User: How does an antibody grip a helical surface where greasy side chains sit among charged ones, many of them lysines? The target is a DUF982 domain-containing protein from an Alphaproteobacteria bacterium, and the binder is an antibody Fv.

Target sequence: MAIRVLLHGDVWFAPEDIAVLTAAFELALHKLELADRQDPLVVALAKFIIELAKAGERDPDKLCEGALKILRKSQLKL

Starting antibody: VH: QVQLQQSGAELMKPGASVKISCKATGYIDENSWIAWVKQRPGHGLEWIGEINIERGKINYNEKFKGKATFTADTSSNTAYMQLSSLTSEDSAVYYCARSDEGFLQLEYWGQGTTLTVSS VL: DIQMTQTTSSLSASLGDRVTISCRASQDVDDFLNWYQQKPDGTVKLLIYYAYLLKSGVPSRFSGSGSGTDYSLTISNLEQEDIATYFCQQDYSLTRTFGGGTKLEIK

A model of the two together, with the target as the first chain:
Amino acid sequence: MAIRVLLHGDVWFAPEDIAVLTAAFELALHKLELADRQDPLVVALAKFIIELAKAGERDPDKLCEGALKILRKSQLKL
Amino acid sequence: QVQLQQSGAELMKPGASVKISCKATGYIDENSWIAWVKQRPGHGLEWIGEINIERGKINYNEKFKGKATFTADTSSNTAYMQLSSLTSEDSAVYYCARSDEGFLQLEYWGQGTTLTVSS
Amino acid sequence: DIQMTQTTSSLSASLGDRVTISCRASQDVDDFLNWYQQKPDGTVKLLIYYAYLLKSGVPSRFSGSGSGTDYSLTISNLEQEDIATYFCQQDYSLTRTFGGGTKLEIK
Repeated sequence: MAIRVLLHGDVWFAPEDIAVLTAAFELALHKLELADRQDPLVVALAKFIIELAKAGERDPDKLCEGALKILRKSQLKL
Repeated sequence: QVQLQQSGAELMKPGASVKISCKATGYIDENSWIAWVKQRPGHGLEWIGEINIERGKINYNEKFKGKATFTADTSSNTAYMQLSSLTSEDSAVYYCARSDEGFLQLEYWGQGTTLTVSS
Repeated sequence: DIQMTQTTSSLSASLGDRVTISCRASQDVDDFLNWYQQKPDGTVKLLIYYAYLLKSGVPSRFSGSGSGTDYSLTISNLEQEDIATYFCQQDYSLTRTFGGGTKLEIK
């Protein structure tokens, strides 16, 4: 699933920002070693990346690490 | 959009048991958590615990073990909380709230169910 | 358990004001801190999660800030519909805990 599929509704990003989000998402997927892009955790990861970017972050490494931090915390209740 | 519909108000006697329901509608995400929250005047909000409807995994607040029991019916997307051995301390408004898989925060809340325990 | 403290239990402000509601955790919660609004009719909504992320559909006049043990919710340009009680809540630990709430009234 490409992250741009989740970029709808009231949020808009410039093309260069979409490239940043895509880079962050692909890096995070690599670090999680997830093969199934339909996994609900992959959807949550993408949404966290988008929300962190809406809050102003534009560094793909910081977007990736921030989203992973939030996601890994939620996995503790699994 | 997700809506959580709780069962109606209950008037109960001490020592009885009650079962409160929380039905999710308008969404089909199967891997969600339903949390239960107690609100008494003067005591704020207390997290009772949570259940994953699909997997049946349960996390209880230790303070409520033995008082609250969670179950779920995946076919109707409904979570249940049973409160046993009711006392006046159980009189409260009880909320259910939902988190999607991967999310910690309580994104959607039910309308609340008022429980009154009186002799 | 992690104790959450909102030292201000009640707050009065005028329409158009900027108000800040504080929340302190008994230990570092690493930004795993949420804000909820409870209207007088009992309706509860999530406003802010992860200390500063705005829930979709929440007006931008709401914002969150802080880190470690000290967090704040800010409401700019106060409106009549903002009459409510505001609760912080940590989800850093498995056992979630809430602050005691801050009741906001418009004078």

Advisor: It has to cover the nonpolar surface while leaving the charges access to water or a partner. Lysine offers both kinds of contact, with a hydrocarbon stem and a positive tip. Nothing here is measured: all structures and binding effects are a model's predictions.

Numbering runs sequentially along each chain, without an antibody numbering scheme. Antibody residues are marked heavy or light, and the rest are the target's. Each trial is compared with the current lead, initially the starting antibody.

User: What's the verdict on heavy N31R with heavy E101P?

Advisor: Favourable: predicted binding improves, and both replacements enter the current lead. In CDR-H1, heavy N31 has no stable contact, whereas arginine forms a salt bridge with target D39. In CDR-H3, proline lies against P40 as the glutamate does, but removes a negative charge near D39. Both plausibly suit this acidic spot, though their contributions can't be separated.

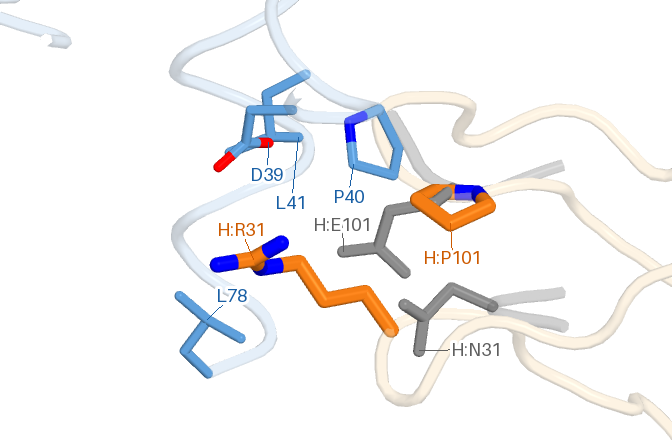
Heavy E101P and N31R are shown near target D39, P40, L41 and L78, with old side chains gray, new ones orange and target residues blue. Only one of the repeated predictions is pictured each time, with dashes for its possible hydrogen bonds; a bond that most other predictions lack is treated as absent in the text.

User: Compared with the current lead, does heavy R31I with light Y50L improve binding?

Advisor: No, predicted binding declines sharply, and the model can't place the antibody reliably. Isoleucine cannot keep the salt bridge to D39. Light Y50, in CDR-L2, rests against K69 and I70 and hydrogen-bonds to K69, and leucine has neither its ring nor its hydroxyl. Either loss could be responsible.

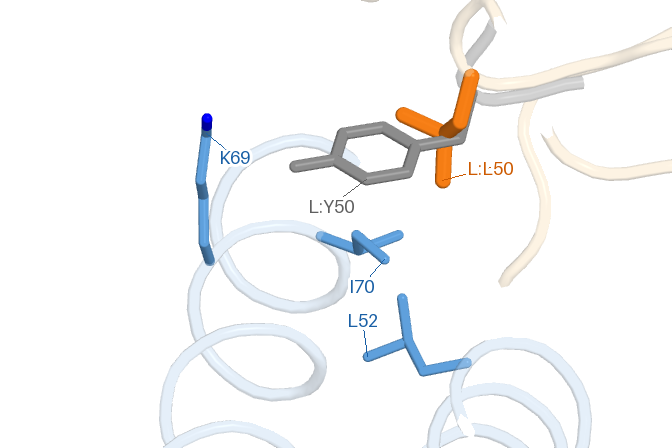
Light Y50L is shown with target L52, K69 and I70.

User: True or false: heavy R55H makes the antibody a weaker binder.

Advisor: True, it is predicted to be much weaker. Heavy R55, in CDR-H2, only grazes L78, and histidine makes no lasting contact. Nearby, heavy K57 loses its packing on L78 and its hydrogen bonds to the backbone of K77 and L78. The arginine may therefore help position the loop against the target's tail.

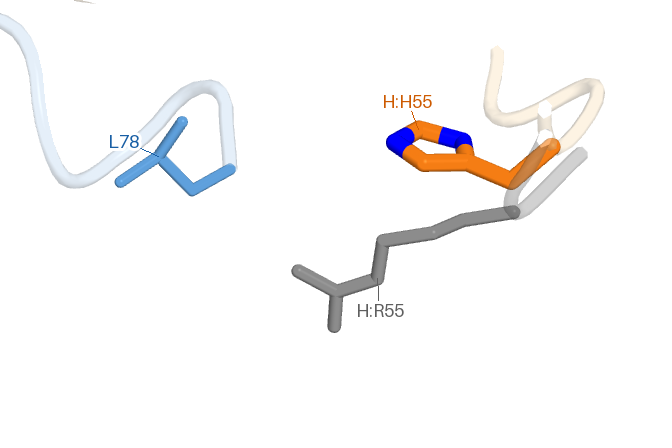
Heavy R55H is shown with target L78.

User: With heavy L104Q and light D30S, is binding tightened or loosened?

Advisor: Greatly loosened, going by the prediction, which yields no dependable complex. Heavy L104, in CDR-H3, nestles against K73, S74 and K77, where polar glutamine probably suits the lysine stems less well. Serine also removes the charge that pairs light D30, in CDR-L1, with K69. The blame can't be divided.

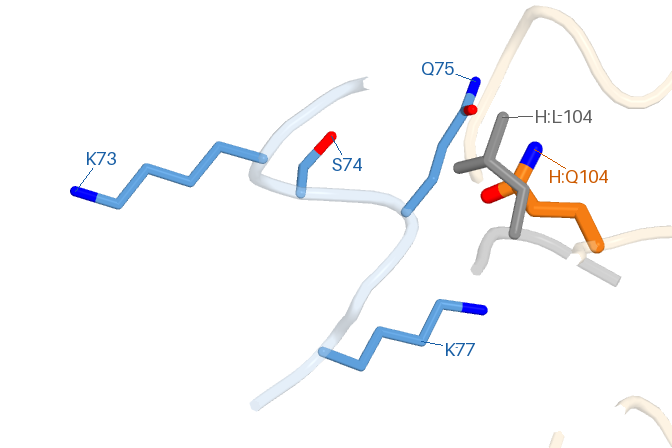
Heavy L104Q is shown with target K73, S74, Q75 and K77.

User: Is heavy F103H a neutral change for binding?

Advisor: No, it's predicted to be beneficial, and it joins the current lead. Histidine touches A44 and F48 from CDR-H3 just as phenylalanine does, while heavy K57 loses a hydrogen bond to the L78 backbone. A smaller, more polar ring may fit better here, but the contacts don't explain the gain.

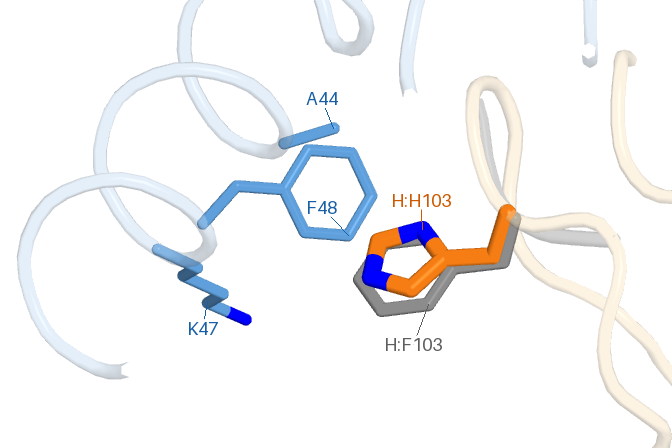
Heavy F103H is shown with target A44, K47 and F48.

User: What's the verdict on heavy W33E, heavy H103N and light F32D together?

Advisor: Unfavourable, with far weaker predicted binding and no trustworthy docking. Three rings disappear: heavy W33 from K77, heavy H103 from A44 and F48, and light F32 from K69, I70 and K73. Acids might seem natural partners for lysines, but they probably can't make up for that much lost packing.

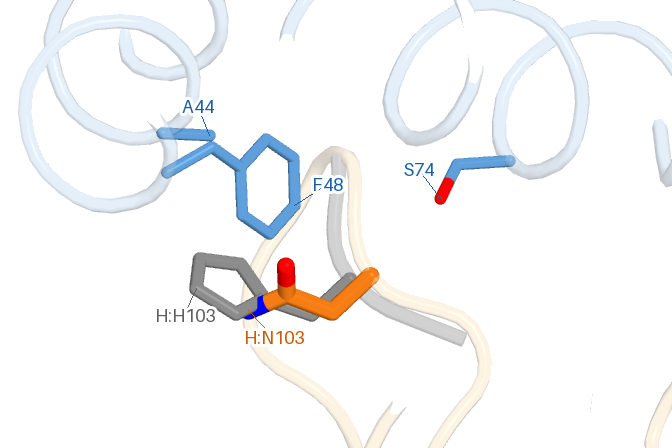
Heavy H103N is shown with target A44, F48 and S74.

User: Does the version with heavy E54G, heavy S99I and light Y92D bind better than the current lead?

Advisor: Yes, predicted binding improves, and all three are carried forward. Light D92, in CDR-L3, keeps the tyrosine's backbone hydrogen bond to K73 and adds a salt bridge to it. Heavy I99 brushes L78, where serine has no steady contact, and heavy position 54 stays off the target.

The contacts around the target's tail also shift. Heavy W33 and heavy E50 trade K77 for L78, giving up a salt bridge, and heavy N59 hydrogen-bonds to the K77 backbone. Heavy H103 gains a backbone bond to S74, while heavy D29 eases off P40. The new charge pair is an appealing explanation, but no replacement is isolated.

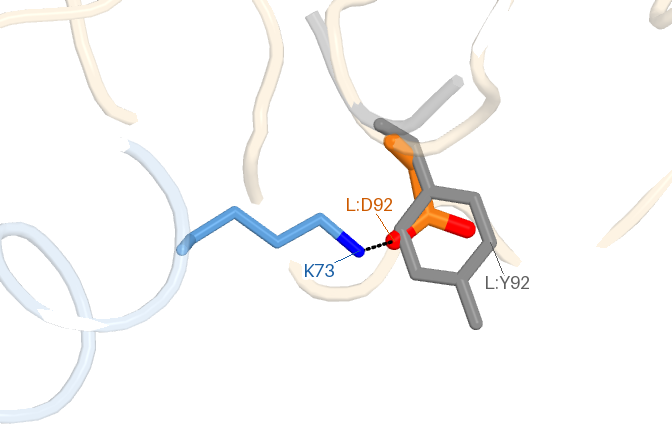
Light Y92D is shown with target K73.

User: True or false: light F32M weakens binding.

Advisor: True, and the predicted drop is large. The CDR-L1 phenylalanine spans K69, I70 and K73, while methionine reaches only K69. Backbone hydrogen bonds from heavy G102 to S74 and light D91 to K77 also vanish, despite new packing on L41 and L52. A broad, flat ring seems to matter beyond simple greasiness.

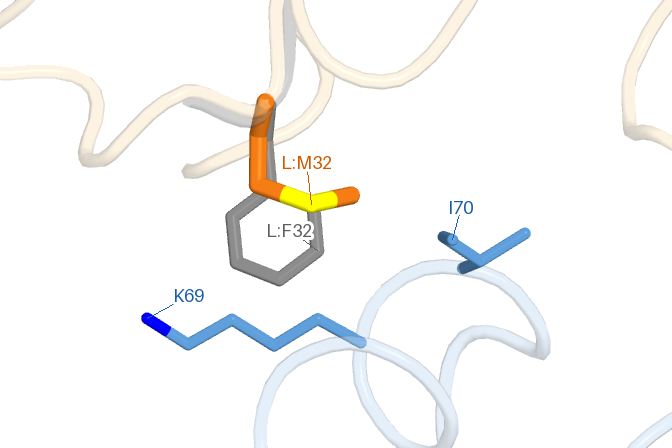
Light F32M is shown with target K69 and I70, with the old binder laid onto the new pose.

User: Do heavy D29S and light S93D tighten or loosen binding?

Advisor: Seemingly neither, in the prediction, so the current lead stays. Heavy position 29 gives up only a faint touch on P40. Light position 93 hydrogen-bonds to K77 through its backbone, which aspartate preserves without adding a salt bridge. Light T95 and light R96 gain contacts with K77 as heavy N59 loses one, perhaps an even trade.

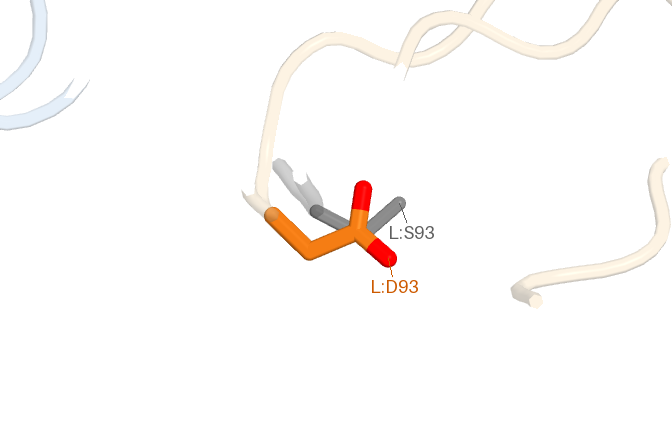
Light S93D is shown, with no target residue close enough to draw.

User: Is heavy R31N with light S93G neutral for binding?

Advisor: No, it's predicted to be highly detrimental. Restoring asparagine removes the salt bridge to D39 and packing on P40. Light G93 merely skims K73 and K77, losing the backbone hydrogen bond, possibly because glycine loosens the loop. Heavy W33 and heavy E50 leave L78, although the latter pairs with K77 again. Either replacement could drive the decline.

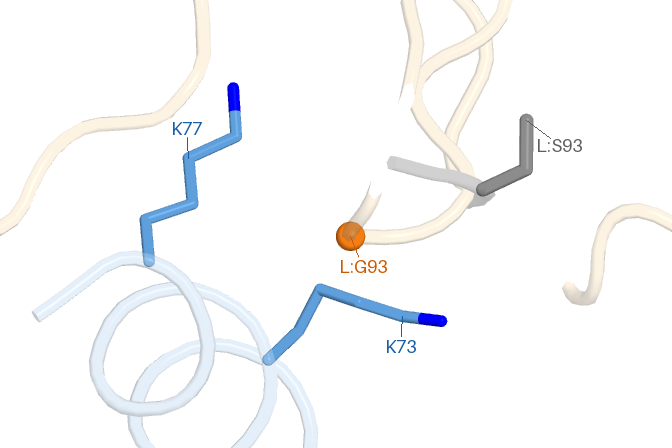
Light S93G is shown with target K73 and K77, with the old binder laid onto the new pose.

User: What's the verdict on heavy D29S, heavy I99E and light L53D?

Advisor: Unfavourable: predicted binding is much weaker, with no credible arrangement of the complex. Heavy D29S already appears in a neutral pair, so suspicion falls on the new acids. Heavy I99E puts a charge near greasy L78. Light L53D, in CDR-L2, replaces a leucine lying against E51 and L52 with a side chain that E51 could repel.

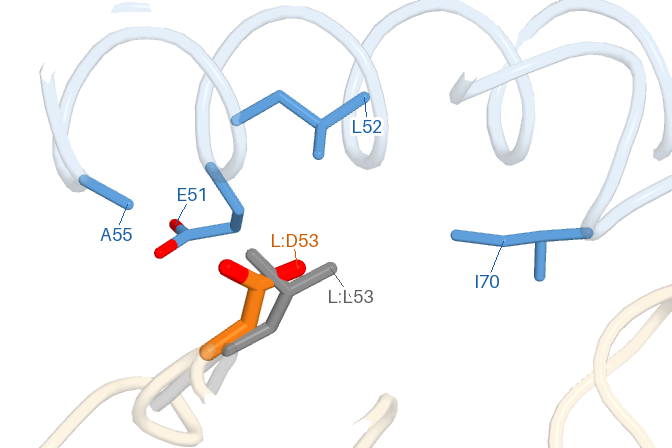
Light L53D is shown with target E51, L52, A55 and I70, with the variant laid onto the earlier design's pose.

User: Against the current lead, do heavy W33M, K57I and N59Y improve binding?

Advisor: No, predicted binding falls steeply. Heavy Y59 adds packing on K77 and L78 and hydrogen-bonds to both backbones, where asparagine bonds only to K77. But methionine keeps little of the tryptophan's hold on L78, and heavy I57 loses the lysine's glancing contact. Heavy E50 also leaves L78, and heavy H103 loses its bond to S74. One residue's richer contacts apparently can't offset losses around it.

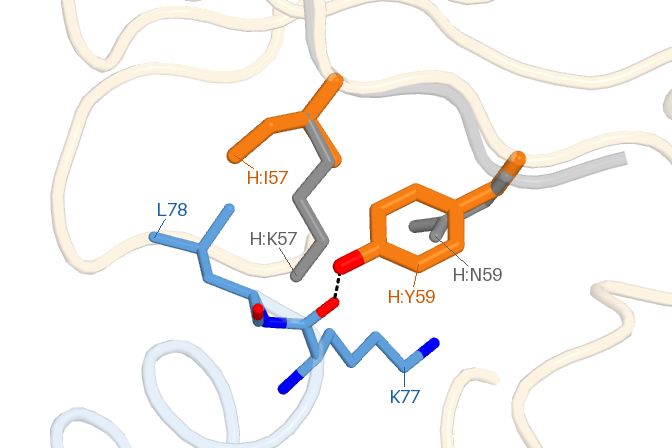
Heavy N59Y and K57I are shown with target K77 and L78.

User: True or false: light Y50E makes a weaker binder.

Advisor: True, far weaker in the prediction, and no convincing bound position emerges. Glutamate could in principle pair with K69, but tyrosine already hydrogen-bonds to that lysine while covering its stem and I70. Taken with the leucine variant, this suggests the position needs a ring with a polar tip.

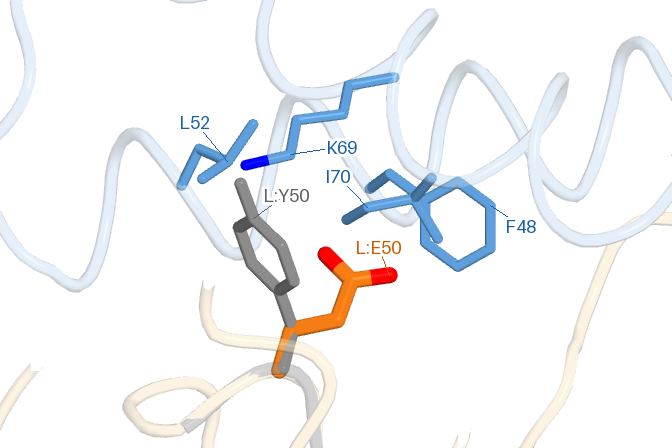
Light Y50E is shown with target F48, L52, K69 and I70, with the variant laid onto the earlier design's pose.

User: With light L53R, is binding tightened or loosened?

Advisor: Loosened a great deal, by the look of the prediction, with the binding mode left uncertain. Arginine might be expected to pair with E51, but leucine packs against both E51 and L52. Since the aspartate variant also fares badly, this spot probably prefers a compact nonpolar side chain to either charge.

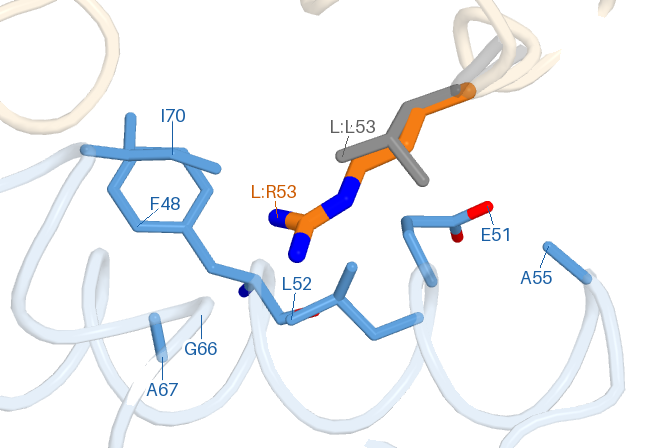
Light L53R is shown with target F48, E51, L52, A55, G66, A67 and I70, with the variant laid onto the earlier design's pose.

User: Is the combination of heavy L104Y, light D30F and light L53Q neutral?

Advisor: No, it's severely detrimental in the model, which finds no reliable fit. Tyrosine may crowd the leucine's place among K73, S74 and K77. Phenylalanine cannot keep light D30's salt bridge to K69, and glutamine brings a polar group to L52. Any of these could contribute.

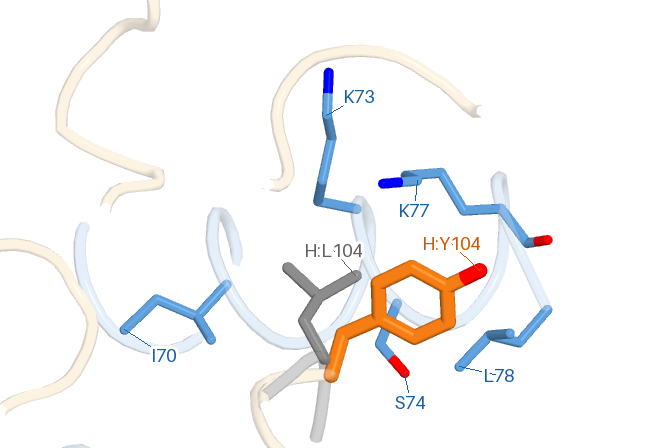
Heavy L104Y is shown with target I70, K73, S74, K77 and L78, with the variant laid onto the earlier design's pose.

User: Which design comes out best overall?

Advisor: The one carrying heavy N31R, E54G, S99I, E101P and F103H with light Y92D. It is predicted to bind far better than the start, with a confidently modelled interface.

Its sequence: VH: QVQLQQSGAELMKPGASVKISCKATGYIDERSWIAWVKQRPGHGLEWIGEINIGRGKINYNEKFKGKATFTADTSSNTAYMQLSSLTSEDSAVYYCARIDPGHLQLEYWGQGTTLTVSS VL: DIQMTQTTSSLSASLGDRVTISCRASQDVDDFLNWYQQKPDGTVKLLIYYAYLLKSGVPSRFSGSGSGTDYSLTISNLEQEDIATYFCQQDDSLTRTFGGGTKLEIK

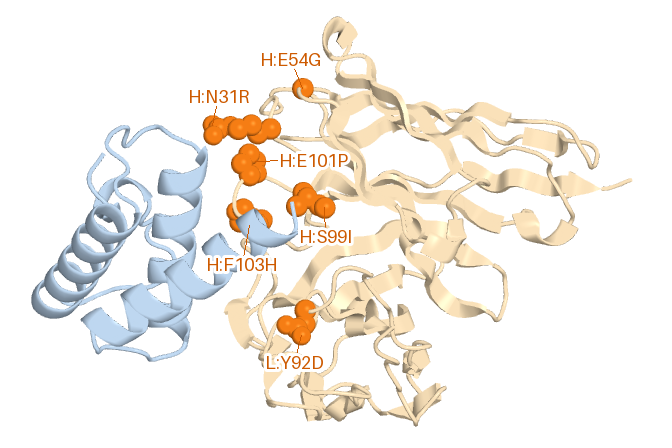
The whole final complex shows the target in pale blue, the binder in pale orange and side chains that differ from the start as orange spheres.

User: So what does this target want from a binder?

Advisor: The predictions favour nonpolar packing with charge pairs around it. Single replacements give the clearest evidence: keep the rings of light F32 and light Y50 over K69 and I70, light L53 against E51 and L52, and heavy R55 near the tail. At heavy 103, beside F48, histidine is preferred to phenylalanine.

Combined replacements less directly support heavy R31 opposite D39, heavy P101 on P40, light D30 at K69 and light D92 at K73. They also favour leucine at heavy 104 among the lysine stems and tryptophan at heavy 33 on L78, with backbone hydrogen bonds securing S74 and K77.

Avoid stripping out the rings, making the contact leucines polar, or trading a packing residue for a charge merely because an opposite charge is nearby. In these predictions, salt bridges accompany gains when the packing core is kept.